Fitting a nanobody to an eL8/eL30-family ribosomal protein

The target, a Peptostreptococcaceae protein with an eL8/eL30/eS12/Gadd45 domain: MKSSVLTLLGFAAKSGNLVTGEDALVNEIRRNSLRLLIIAQDASDNTKKKLSDKAKSYGVDFYICFSKDEISRAIGKENRAAVGIKNAEFHKRLKELLGGEPYVKDKGI

The starting nanobody: QVQLQESGGGLVQAGGSLRLSCAASERTDSFFLIGWFRQGPGKEREFAAAILWSLGIAYYADSVKGRFTISRDNDKNTVYLQMNSLKPDDTAVYYCAATKREDIDTGLEPSDWDYWGQGTQVTVSS

Predicted structure:
């Protein structure tokens, strides 16, 4: 794993600090429990819009970056288009790395 | 130049508890991970528990979840492993390990870790 962001997502998963699944993510956003959302660049347009609109409405930091394959491999799962973080320490560290990473947040490519 | 020193090993009855300590020779805020591996008789060194130092967040091998707790003392550059409900299968040499690298693979394989202590023996009798 080459990216520090992807590495930390793996640690969030191993430590029980990662939320996956579209329904679970929407629920956590609506409960004001989700601090950070990462959506794969190759997620469907419907998924990207649904999750980003929800995140925006509830003031949740979100990023559209990485592929589904990269995210899935990093967290030890298959076919995962988005992940979320509820933990404040992971949120802080991930936000720092995403601000300095070559992968840009919410990039329209 | 990083030196890690384990202590607290010993002999304990099954069902008992033991607390291991690992003292680091450097300021602990320079570490990404500090944790514990163990090597049982005739076995490969295997991951047990670790803490992402700056975040204070722990993760564990499935075989020790719920029984072992890793914690830190930033003021003393020390990591602790509290081991409860010990079983004979927990008999092993326990090694403290650390890495400063954030671009490691999983943090579960010995090759992800750069610094190692000498080890402390834990023996759990039936």
């Amino acid at each position: 794993m080459k990216s520090s962001v992807l590495t930390l997502l793996g640690f969030a998963a191993k430590s029980g600090n990662l939320v996956t699944g579209e329904d679970a993510l929407v629920n956590e956003i609506r409960r004001n429990s989700l601090r950070l959302l990462i959506i794969a660049q190759d997620a469907s347009d419907n998924t990207k819009k649904k999750l980003s609109d929800k995140a925006k409405s509830y003031g949740v930091d979100f990023y559209i970056c990485f592929s589904k394959d990269e995210i899935s491999r990093a967290i030890g799962k298959e076919n995962r288009a988005a992940v979320g973080i509820k933990n404040a320490e992971f949120h802080k560290r991930l936000k720092e790395l995403l601000g300095g990473e070559p992968y840009v947040k919410d990039k329209g490519i | 130049q990083v030196q890690l020193q384990e202590s607290g090993g010993g002999l304990v009855q099954a069902g008992g508890s033991l607390r291991l300590s690992c003292a680091a020779s450097e300021r602990t805020d320079s570490f990404f991970l500090i944790g514990w591996f163990r090597q049982g008789p005739g076995k490969e060194r295997e991951f047990a528990a670790a803490i992402l130092w700056s975040l204070g967040i722990a993760y564990y091998a499935d075989s020790v979840k719920g029984r072992f707790t890793i914690s830190r003392d930033n003021d003393k550059n020390t990591v602790y492993l509290q081991m409860n409900s010990l079983k004979p299968d927990d008999t092993a040499v326990y090694y403290c390990a650390a890495t400063k690298r954030e671009d490691i693979d999983t943090g579960l394989e010995p090759s992800d870790w750069d610094y190692w202590g000498q080890g402390t023996q834990v023996t759990v009798s039936s």

The site draws on two helical stretches of the target and the loops beside them. One stretch presents S4, T7, L8, G10, F11, K14 and S15, and the other E89, F90, R93, E96 and L97. Together they offer a hydrophobic patch with polar and charged edges.

In the starting model, the nanobody's F32, L33, L52, Y59 and I104 gather around target F11, while its L52, L55 and I57 cover target F90. Nanobody E102 forms a salt bridge with target R93, and nanobody T106 and L108 meet target K14.

All structures and binding effects here come from computation, with nothing measured at the bench. Every replacement is in the nanobody, numbered sequentially along its chain, and each mutant is built on the running best and compared with it.

Mutant 1. D103→E, in CDR3, is predicted to be tolerated, with binding about unchanged. The aspartate only grazes target M1. Glutamate keeps the charge and adds a methylene, extending to target S3 and S4 as well, but every touch remains faint. The starting design stays the running best.

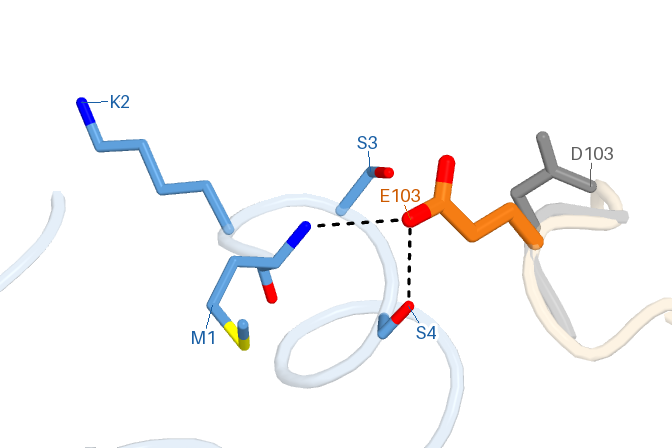
D103→E beside target M1, K2, S3 and S4, with the old side chain in gray, the new one in orange and the target's residues in blue. In every panel, a dashed line is a polar contact in that particular model; the description keeps to bonds found in a majority of the models.

Mutant 2. E102→W, also in CDR3, is predicted to be severely damaging. The glutamate pairs with target R93, and tryptophan removes that charge while bringing in a large, rigid ring. The model cannot place this mutant reliably, so lost charge and added bulk both remain possible causes. The replacement is dropped.

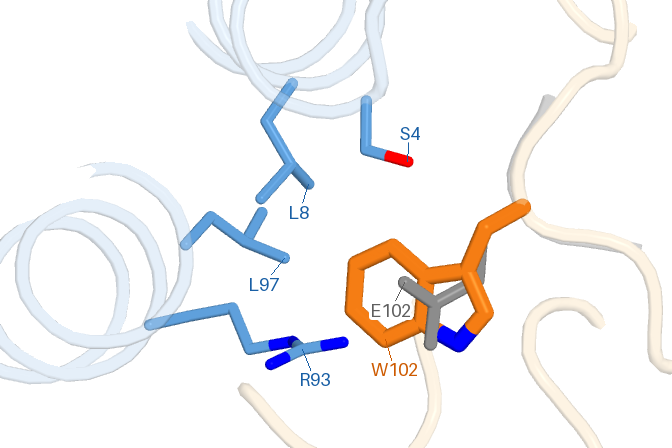
E102→W, laid onto the earlier design's pose, with target S4, L8, R93 and L97.

Mutant 3. With L52→F/L108→D, the modelled interaction gets much weaker. L52, in CDR2, lies against target F11 and F90, where a phenyl ring may be too large. L108, in CDR3, rests on target K14, and although aspartate could in principle attract a lysine, it gives up a nonpolar surface. No dependable complex emerges to tell the two effects apart, and neither replacement is kept.

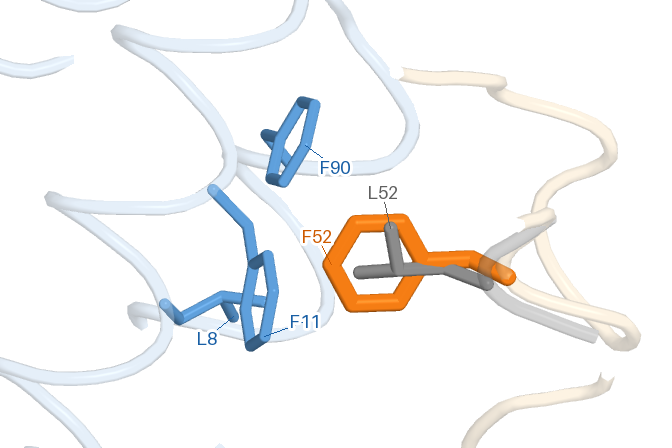
L52→F with target L8, F11 and F90.

Mutant 4. Y59→N, in CDR2, is predicted to weaken binding sharply. The tyrosine spans target F11, K14 and S15, a job suited to a broad ring with a polar tip. Asparagine is probably too short to cover that ground, though the mutant's position on the target is too uncertain to confirm it. Tyrosine stays.

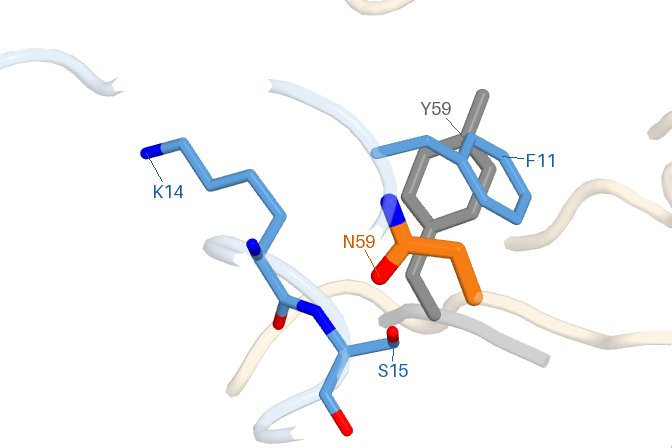
Y59→N with target F11, K14 and S15.

Mutant 5. W113→F, in CDR3, is predicted to strengthen binding. Neither ring makes lasting contact with the target, yet the interface shifts elsewhere. Nanobody F32 now reaches target T7, nanobody Y59 hydrogen-bonds to the backbone of target F11, and nanobody T106 meets target G10, while L108 loses its contact with target K14. The smaller ring may let CDR3 settle differently, which would be an indirect effect. This becomes the running best.

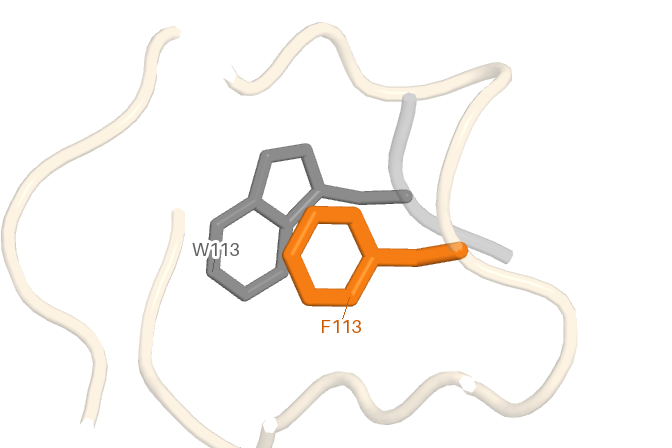
W113→F, with no target residue near enough to draw.

Mutant 6. E102→T is predicted to weaken binding. Threonine finds partners of its own, lying against target S4, hydrogen-bonding to it and making a backbone hydrogen bond to target T7. However, it cannot form the salt bridge to target R93. That charge pair appears to be worth more than the new polar contacts, and glutamate is retained.

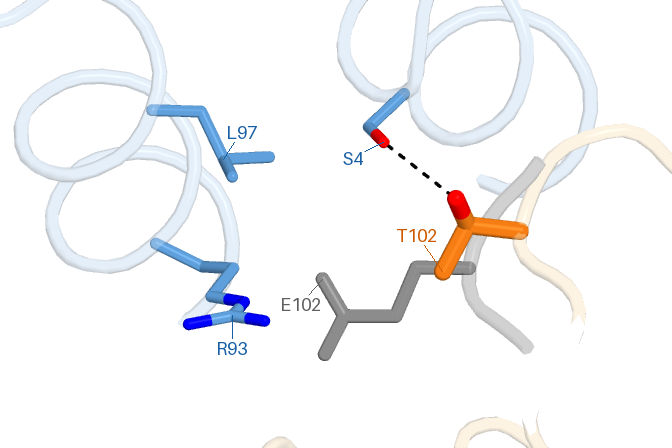
E102→T with target S4, R93 and L97.

Mutant 7. For L55→F/L108→G, the prediction is a large loss of binding. In CDR2, phenylalanine keeps the leucine's contacts with target E89 and F90 and adds R93. In CDR3, glycine gives up the contact that L108 now makes with target F11. The contacts that nanobody F32, Y59 and T106 gained in mutant 5 vanish too. A crowded position 55 or a stripped, more flexible position 108 could each be responsible, and both are discarded.

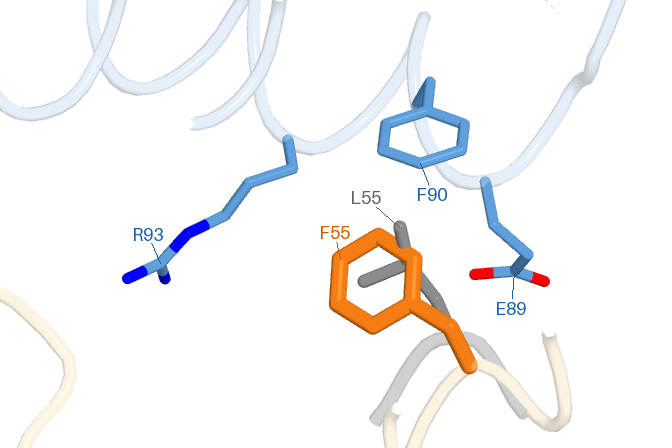
L55→F with target E89, F90 and R93.

Mutant 8. D103→E, this time in a nanobody carrying F113, is predicted to be advantageous. Here the aspartate already rests against target S3, and the longer glutamate lies along K2, S3 and S4. In mutant 1 the same replacement barely reached this segment, so its value seems to depend on how the rest of the loop sits. E103 joins the running best.

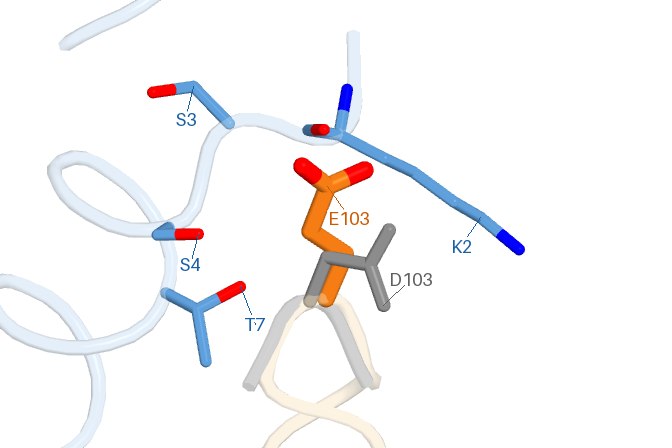
D103→E with target K2, S3, S4 and T7.

Mutant 9. F32→V, in CDR1, makes the modelled interaction far weaker. Phenylalanine bridges target T7, L8 and F11, and the valine mutant has no well-defined placement. Valine is hydrophobic too, which suggests that this spot needs the reach and flat face of the ring as well as its greasiness. F32 remains.

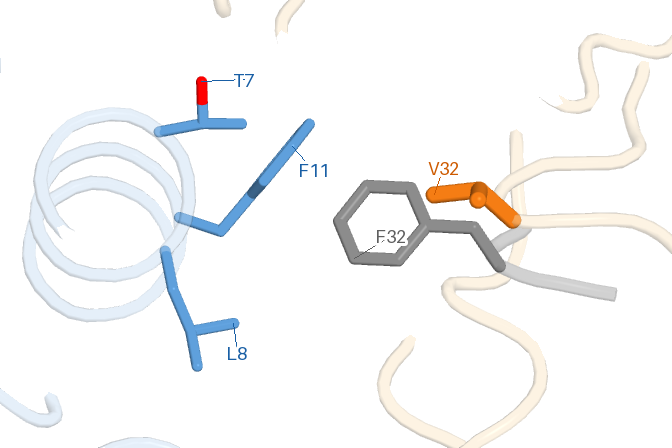
F32→V with target T7, L8 and F11.

Mutant 10. S54→R/D112→E is predicted to strengthen binding. The CDR2 serine only brushes target E89, whereas arginine stretches out to form a salt bridge with target E96. It also lies against target R93, despite the nearness of two positive charges. Position 112, in CDR3, stays clear of the target with either acid. The salt bridge is the likeliest explanation, but the replacements are not tested separately. Both enter the running best.

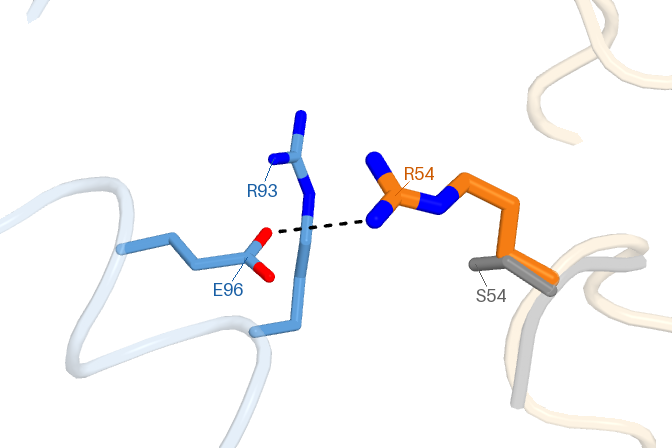
S54→R with target R93 and E96.

Mutant 11. K100→R, in CDR3, leaves predicted binding essentially where it was. Neither side chain engages the target in a sustained way, and the positive charge is preserved, so there is little for the interface to respond to. The running best keeps its lysine.

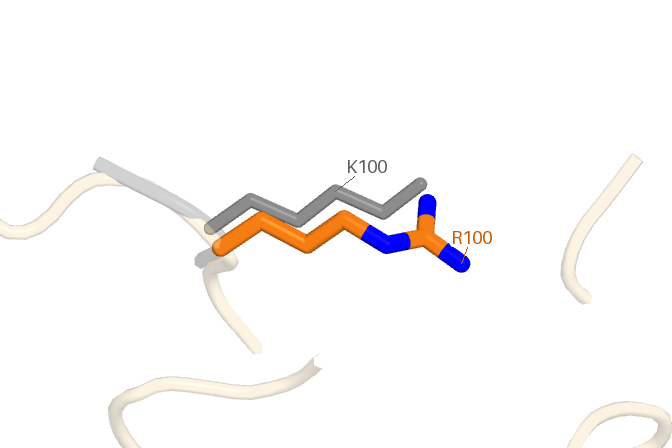
K100→R, with no target residue close enough to show.

Mutant 12. With E102→K/I104→V, the modelled interaction gets weaker. Lysine puts a positive charge next to target R93 where there was a salt bridge. Valine, two residues along CDR3, still touches target F11, but the backbone hydrogen bonds that both positions made to target T7 are gone. The charge reversal fits the earlier losses at 102, although the shorter side chain at 104 may contribute. Neither is carried forward.

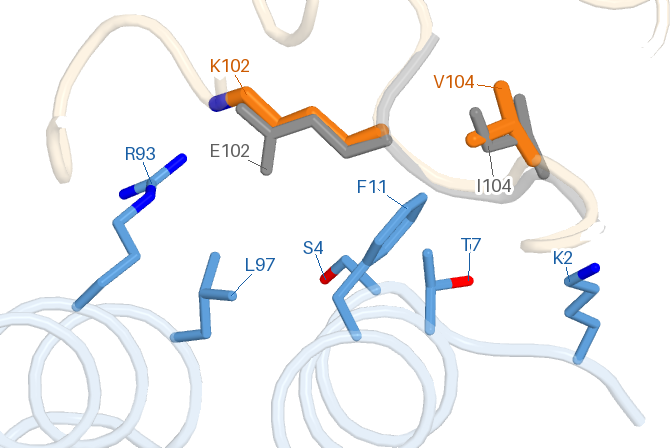
E102→K/I104→V with target K2, S4, T7, F11, R93 and L97.

Mutant 13. F32→I/T106→V is predicted to be heavily damaging. Isoleucine removes the ring that covers target T7, L8 and F11. T106, in CDR3, sits against target G10 and F11 and makes a backbone hydrogen bond to K14, and valine keeps its shape but lacks its hydroxyl. The model settles on no trustworthy arrangement. Mutant 9 suggests that losing F32 could be enough, so little can be concluded about V106. The pair is dropped.

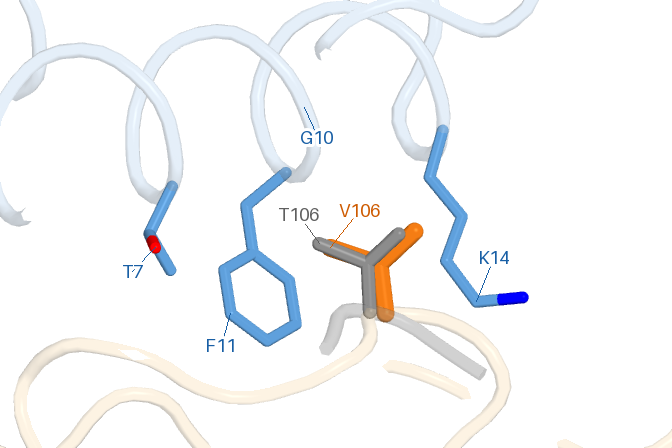
T106→V with target T7, G10, F11 and K14.

Mutant 14. L55→G/I57→M, both in CDR2, is predicted to weaken binding greatly. The leucine covers target E89, F90 and R93, while glycine only skims E89. Methionine turns to target S15, abandoning the isoleucine's contact with F90. Nanobody W53 now meets target R93, but nanobody R54 loses both that neighbor and its salt bridge to target E96. Uncovering F90 and breaking the charge pair plausibly account for the loss, and the running best stands.

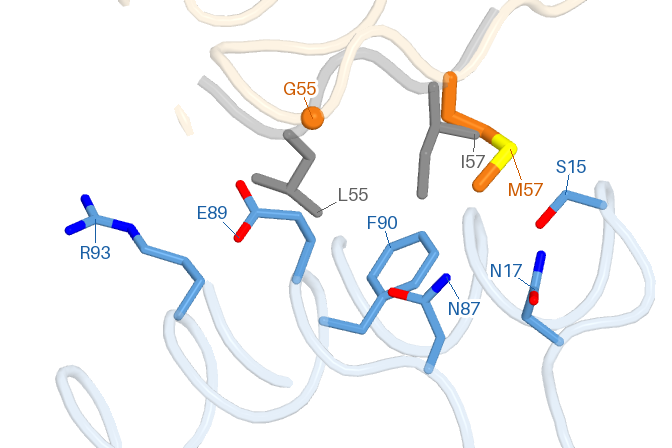
L55→G/I57→M with target S15, N17, N87, E89, F90 and R93.

Mutant 15. Under L55→F/Y59→W, the modelled interaction weakens a great deal. Phenylalanine picks up target L8 but loses F90. Tryptophan keeps target F11 and K14, yet loses S15 and the hydrogen bond to the F11 backbone, which probably relied on the tyrosine's hydroxyl. Nanobody R54 also ends up near the like-charged target K92. Either larger ring could be at fault, and neither is adopted.

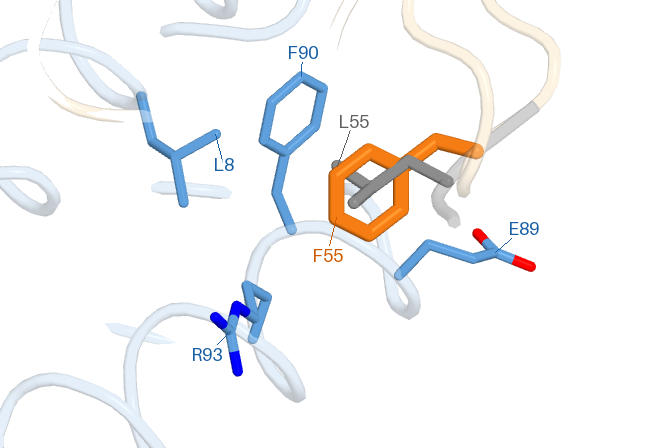
L55→F with target L8, E89, F90 and R93.

Mutant 16. L55→W is predicted to be strongly damaging. Tryptophan touches target L8, E89 and R93 and even hydrogen-bonds to the E89 backbone. As in mutant 15, though, contact with target F90 is lost and nanobody R54 moves close to target K92. This lone replacement suggests that leucine's size and shape matter more here than extra contacts do. L55 stays.

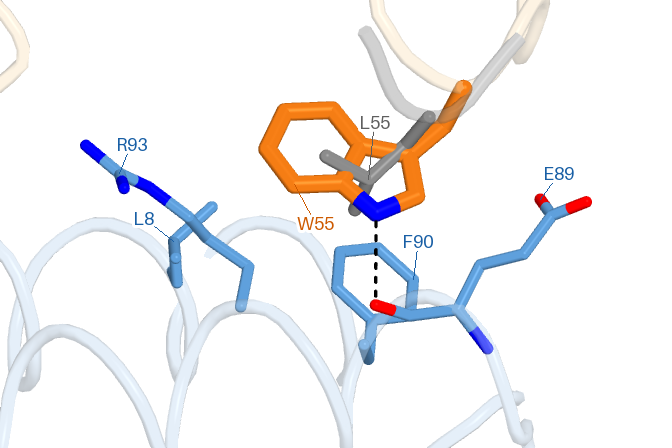
L55→W with target L8, E89, F90 and R93.

Mutant 17. E103→V/L108→F is predicted to be advantageous. Valine lies against target K2, S3 and S4, where glutamate was by now touching only the serines, so a negative charge seems unnecessary at 103. Phenylalanine keeps the leucine's contact with target F11 and adds K14, whose long side chain suits an aromatic face. Nanobody T106 trades its backbone hydrogen bond to target K14 for close contact with it. The gain cannot be assigned to one replacement, and both are kept.

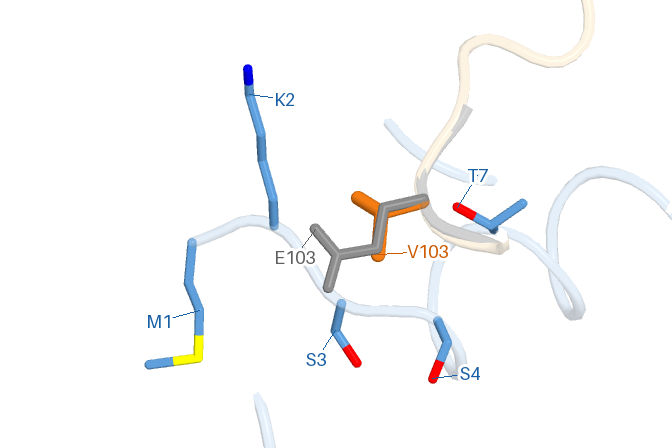
E103→V with target M1, K2, S3, S4 and T7.

Mutant 17 is the best design overall. It differs from the start by S54→R/D103→V/L108→F/D112→E/W113→F, is predicted to bind far more strongly, and has a confidently modelled interface.

The final sequence: QVQLQESGGGLVQAGGSLRLSCAASERTDSFFLIGWFRQGPGKEREFAAAILWRLGIAYYADSVKGRFTISRDNDKNTVYLQMNSLKPDDTAVYYCAATKREVIDTGFEPSEFDYWGQGTQVTVSS

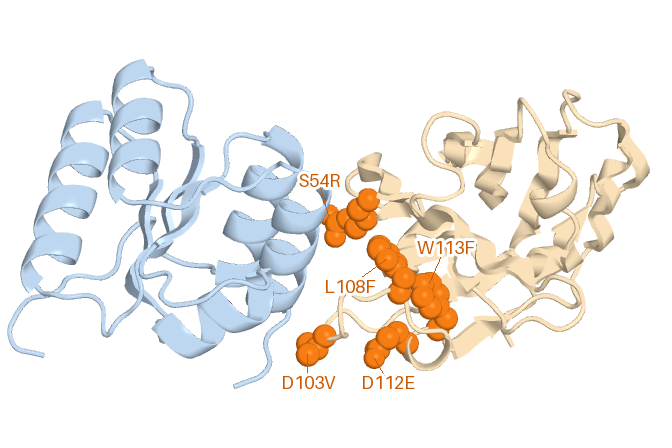
The whole final complex, with the target in pale blue, the nanobody in pale orange and the side chains that differ from the start as orange spheres.

What this target wants, according to the predictions, is close-fitting hydrophobic cover over F11 and F90. The nanobody surrounds target F11 with F32, L33, L52, Y59, I104, T106 and F108, and covers target F90 with L52, L55 and I57. The clearest preferences are for phenylalanine at 32, tyrosine at 59 and leucine at 55.

At the rim, the predictions favor complementary charges: glutamate at nanobody 102 for target R93 and, less certainly, arginine at 54 for target E96. The best design also has valine at 103 along the target's N-terminus and an aromatic ring at 108 beside target K14, though these were only tested together. Phenylalanine is favored over tryptophan at 113, away from the contact surface.

The changes to avoid are shrinking the rings at nanobody 32 or 59, putting a bulky aromatic at 55, and removing or reversing the charge at 102. Phenylalanine at 52, glycine at 55, methionine at 57, tryptophan at 59, and glycine or aspartate at 108 also warrant caution, although each was predicted to be damaging only alongside another replacement.